The target is a phosphate ABC transporter substrate-binding protein from Haliea sp.

Target sequence: MSRRWPRVFGFCLLACLLAVPSAPTPGLAEELVVVVHPDTTFDHLSRADLINIFMGRYQQFPDGQPAFPLDLADSSESFYRKLVDKTPAELRSYWARLVFSGRACPPRRLPAARQLIDVVANNPGAVGYLDRSQVDERVKIVHLLGD

Starting binder sequence: SEGEDKARQEHLLAIFDKIAPAKLDEKAAKNGLSPEEREKLAKEMKANLKVLLKEFPDFNEEKVEAFIKWYLQ

Predicted starting complex, target first:
Amino acid sequence: MSRRWPRVFGFCLLACLLAVPSAPTPGLAEELVVVVHPDTTFDHLSRADLINIFMGRYQQFPDGQPAFPLDLADSSESFYRKLVDKTPAELRSYWARLVFSGRACPPRRLPAARQLIDVVANNPGAVGYLDRSQVDERVKIVHLLGD
Amino acid sequence: SEGEDKARQEHLLAIFDKIAPAKLDEKAAKNGLSPEEREKLAKEMKANLKVLLKEFPDFNEEKVEAFIKWYLQ
């Protein structure tokens, strides 16, 4: 009378080590691009054009068509640091003065890249930014924000 | 008069100090802000409000409430 019963529950403990989720790491070298509706007549916007539009100085593209800037929540800090070298606190101070003097409205803030692409693809005057890896064929790239 | 404008500014800052803590606590809970981040945000808000009160003499209690709501949206 010999008992030779292997215990197979030991294999379940090894599987726990393989279940450690890989944490999404925010990219330190974020490559931001500016996107517009594909039917726009222009293929490029300069840095000065972007400053004028995103900081509320102008409500039009250089061709005279209405521009509706959009902010992307998780990329906005990097975008404005690259565009105008301003912190979120400095931007809040800037916009507080314009909003409470009635001079301008800040860009509409969107929570995710997919929603930004949907708004840009369906609205000819919309202009937004996102990481280049998130761009799809429904929008047109008009500026590359690099370091 | 400058004395009346300073009294107005001090009154409106007192209203901010009364109302803003509850709204800041709500924002901190929603966004997972640390106590240090909450304090930094509170100081930033108050500094910006001081600038607005000095620049806009017609800034009143309703605009203080609107400022808090807008700032913390």
């Amino acid at each position: 009378m010999s008992r030779r019963w292997p215990r197979v529950f030991g294999f379940c403990l090894l599987a726990c080590l393989l279940a450690v989720p890989s944490a999404p790491t925010p990219g330190l070298a974020e490559e931001l691009v500016v996107v517009v509706h594909p039917d726009t007549t222009f293929d490029h916007l300069s840095r000065a054009d972007l400053i004028n539009i995103f900081m509320g100085r102008y409500q039009q593209f250089p061709d005279g068509q209405p521009a509706f800037p959009l902010d992307l929540a998780d990329s906005s800090e990097s975008f404005y640091r690259k565009l105008v070298d301003k912190t979120p606190a400095e931007l809040r101070s800037y916009w507080a003065r314009l909003v409470f003097s009635g001079r301008a409205c800040p860009p509409r803030r969107l929570p995710a890249a997919r929603q930004l692409i949907d708004v840009v693809a369906n609205n000819p005057g919309a202009v937004g930014y996102l990481d280049r890896s998130q761009v799809d064929e429904r929008v047109k790239i008009v500026h590359l924000l690099g370091d | 008069s400058e004395g009346e404008d300073k009294a107005r500014q001090e009154h409106l800052l007192a209203i901010f100090d009364k109302i803003a803590p509850a709204k800041l606590d709500e924002k901190a809970a929603k966004n997972g802000l640390s106590p240090e981040e909450r304090e930094k945000l509170a100081k930033e808000m108050k500094a910006n409000l001081k600038v607005l009160l000095k620049e806009f003499p017609d800034f009143n209690e309703e605009k203080v409430e609107a400022f808090i709501k807008w700032y913390l949206q």

All structures and binding outcomes here are computed predictions, and none has been measured.

The first step changes the binder's glutamate 44 to phenylalanine, leucine 52 to tyrosine and phenylalanine 56 to leucine. The starting design has no reliable placement on the target, so the old residues have no known partners. Computed binding goes down. The variant also fails to settle anywhere, leaving no contacts to explain the drop, and the start remains the running best.

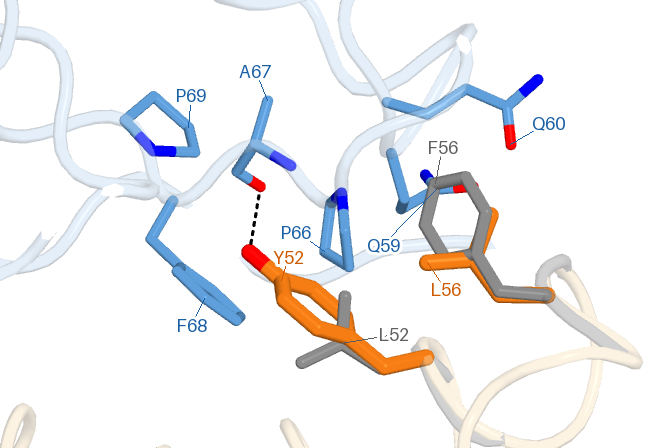
Leucine 52 to tyrosine and phenylalanine 56 to leucine near target Gln59, Gln60 and Pro66 to Pro69, with the old binder overlaid on the new pose (old side chains gray, new orange, target blue). The close-ups each come from a single predicted structure, whose polar contacts are dashed; only those that persist from model to model count as bonds in the text.

Working from the same design, the next step changes glutamate 44 to arginine, asparagine 48 to aspartate and alanine 66 to aspartate. Computed binding goes up sharply, making this the running best. The binder now docks: on its second helix, Arg44 rests against target Ala89 and Asp48 hydrogen-bonds to target Ser93, while on its third, Asp66 meets target Phe100. The hydrogen bond may help fix the orientation, but the three substitutions share the credit.

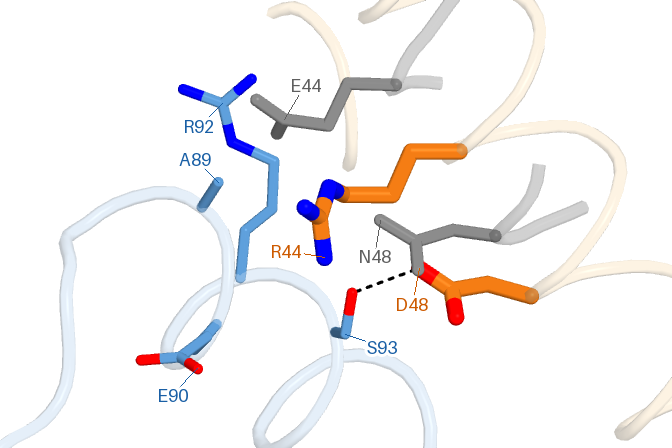
Glutamate 44 to arginine and asparagine 48 to aspartate, with target Ala89, Glu90, Arg92 and Ser93.

Next comes aspartate 66 to methionine, at that contact with target Phe100. This is predicted to weaken binding. Methionine still touches the ring, but binder Val51 loses contact with target Arg97. The longer, greasier side chain may nudge the helices out of position.

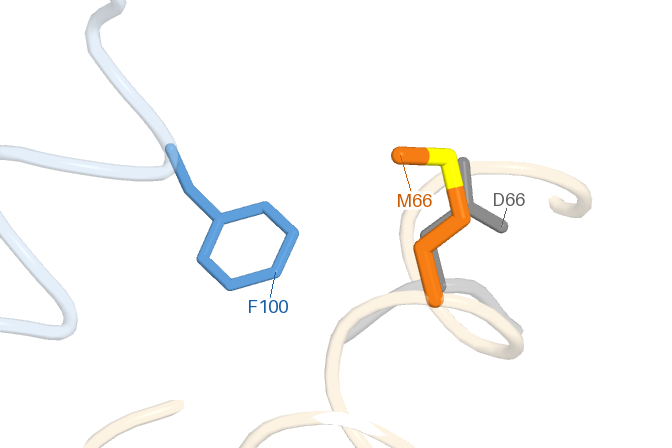
Aspartate 66 to methionine beside target Phe100.

Glutamate 55 to aspartate shortens a second-helix residue that forms a salt bridge with target Arg97. Computed binding holds about level, and the running best stays. Aspartate makes no lasting target contact, which suggests that this bridge contributes little.

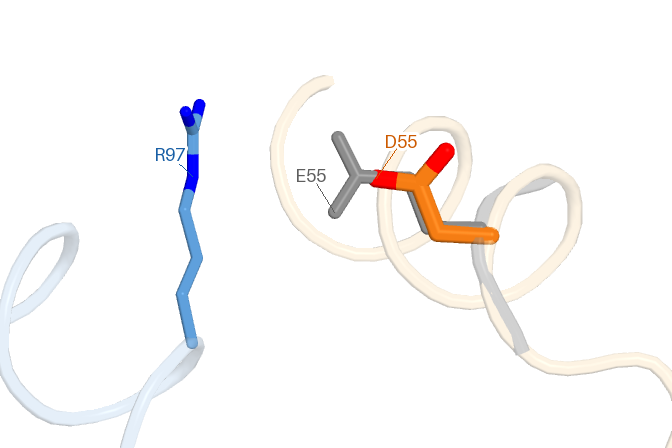
Glutamate 55 to aspartate beside target Arg97.

The following step combines leucine 41 to tyrosine, leucine 52 to arginine and phenylalanine 67 to tryptophan. Leu41 grazes target Arg92, Leu52 lies against target Arg97 and Phe100, and Phe67 also meets Phe100. Computed binding goes down steeply, and the docking becomes uncertain. Charge repulsion between the new arginine and Arg97 is plausible, as is crowding by the larger rings.

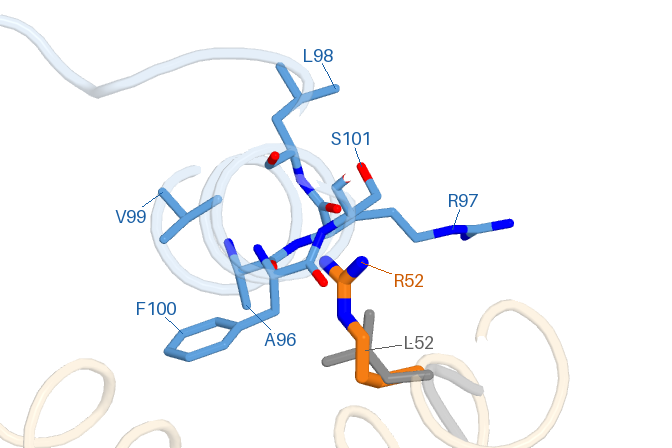
Leucine 52 to arginine, overlaid on the earlier pose, with target Ala96 to Ser101.

Phenylalanine 59 to isoleucine, lysine 63 to methionine and phenylalanine 67 to tyrosine all concern target Phe100. The binder's loop residue Phe59 and third-helix Phe67 press on it, while Lys63 only brushes it. Together, the substitutions are predicted to weaken binding greatly. No dependable pose survives, perhaps because the aromatic cradle around Phe100 has been reshaped.

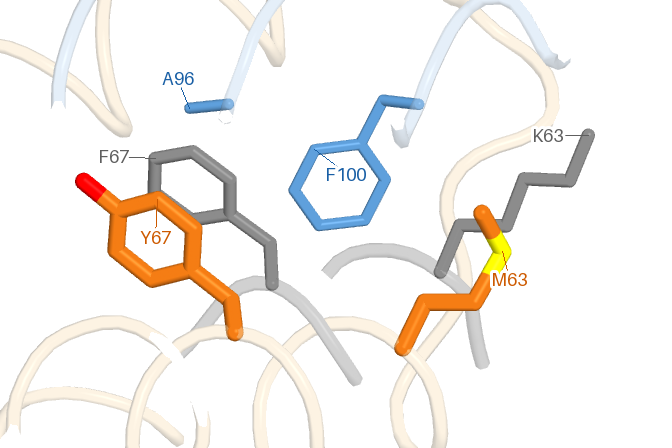
Phenylalanine 67 to tyrosine and lysine 63 to methionine, with target Ala96 and Phe100.

Another step pairs phenylalanine 16 to tyrosine, in the first helix, with glutamate 65 to lysine, in the third. Neither old residue has a consistent target partner. Computed binding goes up, and both substitutions join the running best. The new residues make no steady target contact either, so the interface does not explain the gain.

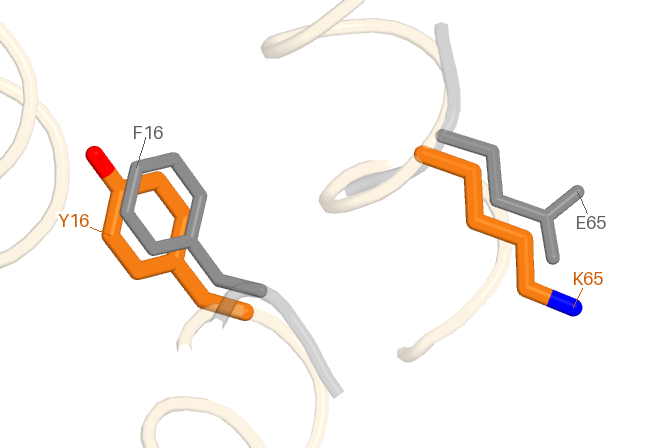
Phenylalanine 16 to tyrosine and glutamate 65 to lysine, with no target residue close enough to draw.

Leucine 41 to phenylalanine comes with aspartate 48 to asparagine, altering the light touch on target Arg92 and the hydrogen bond to target Ser93. The pair is predicted to weaken binding severely, and the binder loses its defined position. Asparagine has aspartate's shape without its charge, so the charge may matter, although Phe41 could also be responsible.

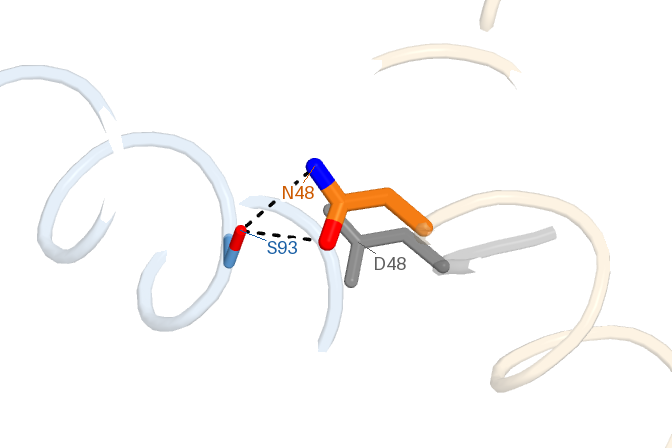
Aspartate 48 to asparagine beside target Ser93.

Glutamate 55 to tryptophan and phenylalanine 67 to serine replace the binder's salt bridge to target Arg97 and one of its rings against target Phe100. Computed binding goes far down, with no clear pose left. Since the bridge proved dispensable earlier, the likelier causes are tryptophan's bulk or the gap left by serine.

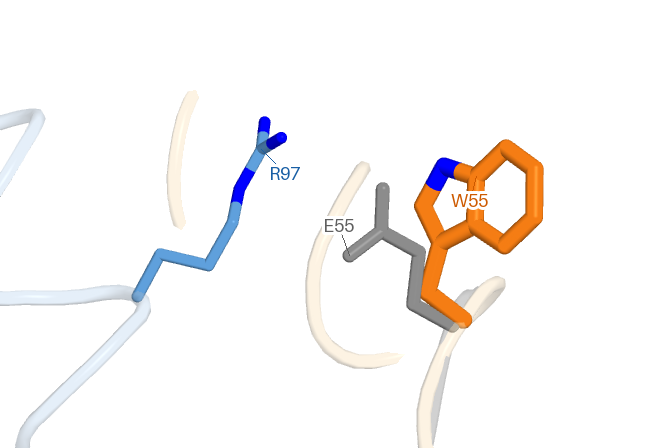
Glutamate 55 to tryptophan, overlaid on the earlier pose, with target Arg97.

The next step changes aspartate 48 to phenylalanine, lysine 63 to arginine and aspartate 66 to phenylalanine. Asp48 bonds to target Ser93, and the other two border target Phe100. A large fall in computed binding follows, and the placement is again unreliable. Phenylalanine cannot supply Asp48's hydrogen bond, though this step cannot separate that loss from the other changes.

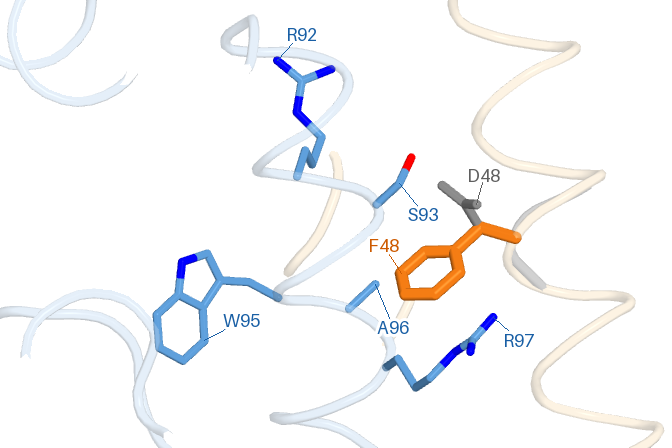
Aspartate 48 to phenylalanine, overlaid on the earlier pose, with target Arg92, Ser93, Trp95, Ala96 and Arg97.

Tryptophan 70 to tyrosine alters a third-helix residue that spreads across target Arg92, Trp95, Ala96, Val99 and Phe100. Computed binding goes down. Tyrosine keeps Ala96, Val99 and Phe100 but no longer reaches Arg92 or Trp95, so its single ring probably covers too little of this mostly nonpolar patch.

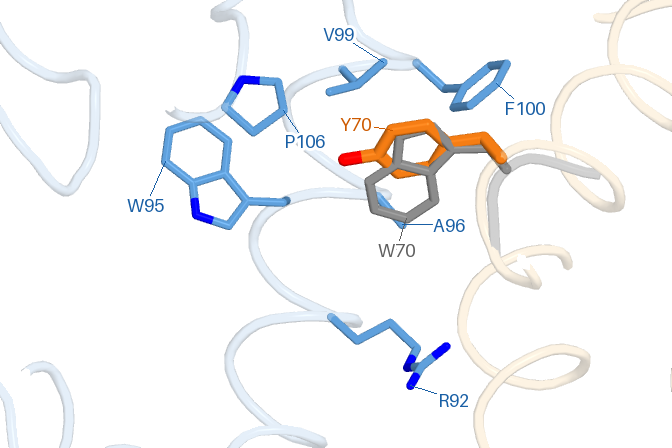
Tryptophan 70 to tyrosine, with target Arg92, Trp95, Ala96, Val99, Phe100 and Pro106.

Phenylalanine 56 to glutamate changes a binder loop residue that leans on target Ser101. The substitution is predicted to strengthen binding and becomes part of the running best. Glutamate touches the same serine, so its contacts offer no clear explanation. A polar side chain may simply suit this neighbor better than an oily ring.

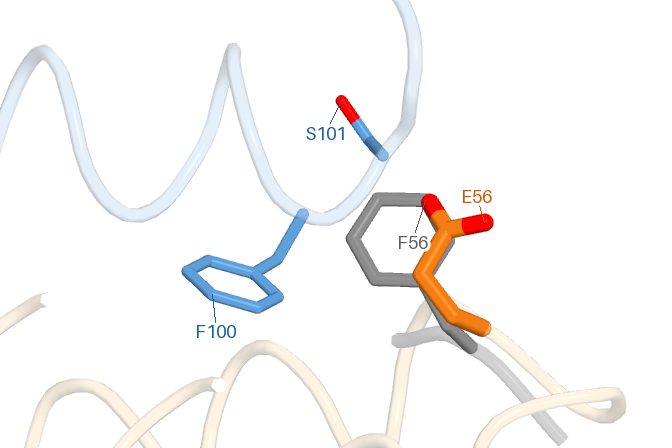
Phenylalanine 56 to glutamate, with target Phe100 and Ser101.

In this running best, binder Asp48 has a salt bridge to target Arg97 as well as its bond to Ser93, and binder Tyr71 lies over target Arg92 and Ala96. The step changes aspartate 48 to tyrosine and tyrosine 71 to threonine. Computed binding goes down heavily, and the pose becomes doubtful. Either the missing charge or the missing ring could account for it.

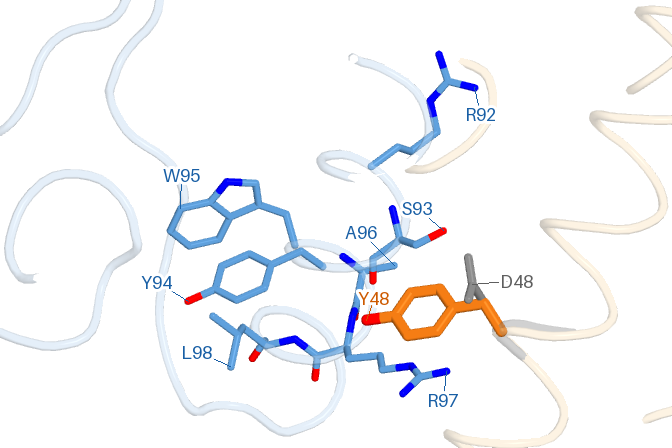
Aspartate 48 to tyrosine, overlaid on the earlier pose, with target Arg92 to Leu98.

Tyrosine 71 to arginine tests the third-helix contact with target Arg92 and Ala96 by itself. It is predicted to weaken binding markedly, leaving no settled pose. A flat ring can shelter alanine and lie along an arginine side chain, whereas a second arginine probably repels the target's.

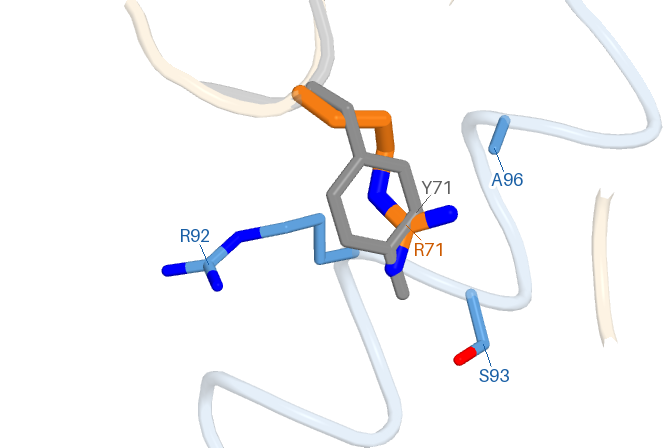
Tyrosine 71 to arginine, overlaid on the earlier pose, with target Arg92, Ser93 and Ala96.

Aspartate 48 to tyrosine now appears alone, at the link to target Ser93 and Arg97. Computed binding goes far down, and the binder again lacks a trustworthy placement. This substitution is therefore damaging even with Tyr71 intact, presumably because a bulky neutral ring cannot replace a compact carboxylate.

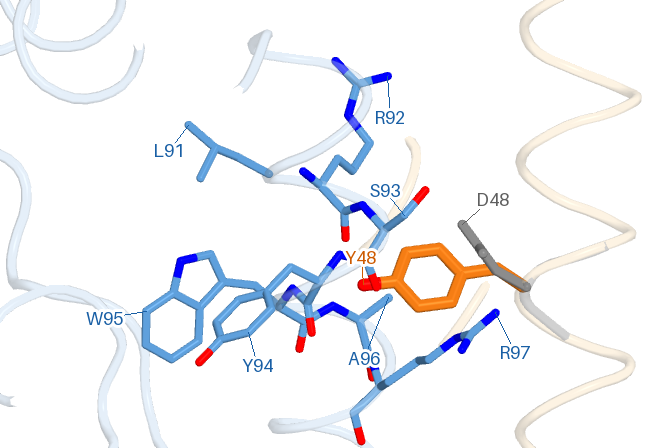
Aspartate 48 to tyrosine, overlaid on the earlier pose, with target Leu91 to Arg97.

Tryptophan 70 to arginine replaces the ring that currently covers target Trp95, Ala96, Val99 and Phe100. The change is predicted to weaken binding drastically, with no firm docking. Set beside the milder loss with tyrosine, it suggests that this patch needs a broad aromatic surface and tolerates charge poorly.

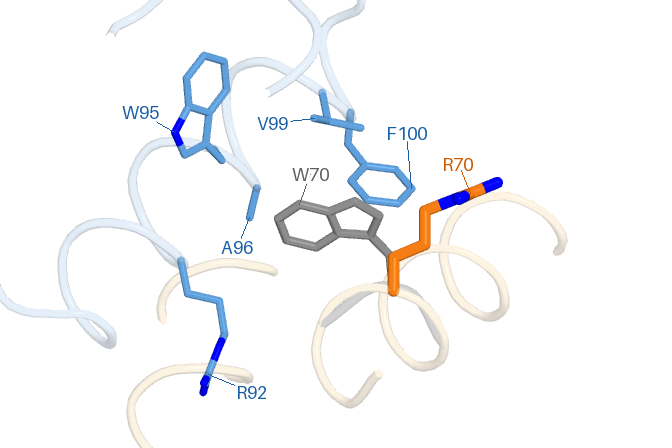
Tryptophan 70 to arginine, overlaid on the earlier pose, with target Arg92, Trp95, Ala96, Val99 and Phe100.

Aspartate 48 to glutamate adds one carbon to the side chain that engages target Ser93 and Arg97. Computed binding goes down sharply. Glutamate keeps the salt bridge and still touches Ser93, and binder Tyr71 gains a backbone hydrogen bond to target Arg92, but the hydrogen bond to Ser93 disappears. Charge alone seems insufficient without the right reach.

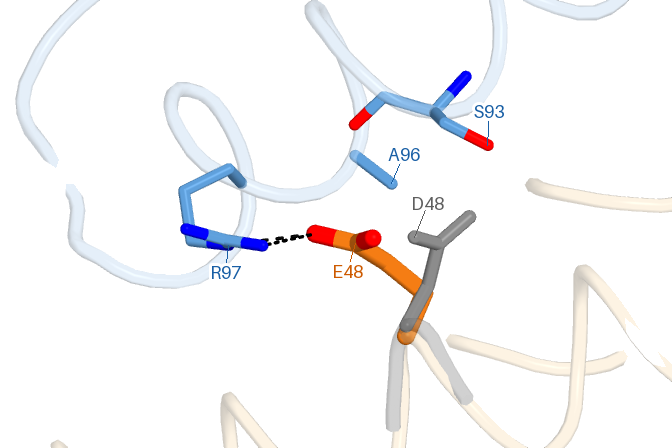
Aspartate 48 to glutamate, with target Ser93, Ala96 and Arg97.

The best design overall is the one reached with phenylalanine 56 to glutamate, which also carries Tyr16, Arg44, Asp48, Lys65 and Asp66. Its modelled interface is confident, and its predicted binding is far stronger than the start's.

Final binder sequence: SEGEDKARQEHLLAIYDKIAPAKLDEKAAKNGLSPEEREKLAKRMKADLKVLLKEEPDFNEEKVKDFIKWYLQ

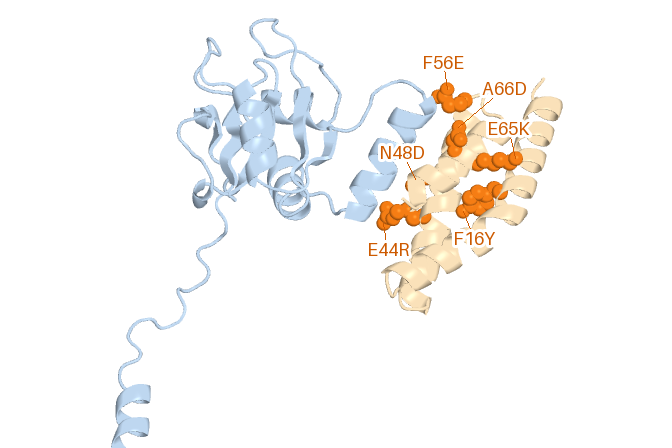
The final complex, with the target pale blue, the binder pale orange and side chains that differ from the start as orange spheres.

On this target, the predictions favor a binder that grips the helical stretch from Ala89 to Ser101. Binder position 48 wants aspartate, short and negative, to engage target Ser93 and Arg97 together. Position 70 wants tryptophan across target Trp95, Ala96, Val99 and Phe100, and position 71 does best with its tyrosine over Arg92 and Ala96.

Binder Leu52, Phe59 and Phe67 surround target Phe100 and look worth keeping, though they were only changed in combinations. Val51 rests on target Arg97 and Arg44 on Ala89. Acidic side chains fare well at 56 and 66, while the salt bridge from 55 appears optional. The predictions argue against arginine at 70 or 71, methionine at 66, and a longer or uncharged side chain at 48.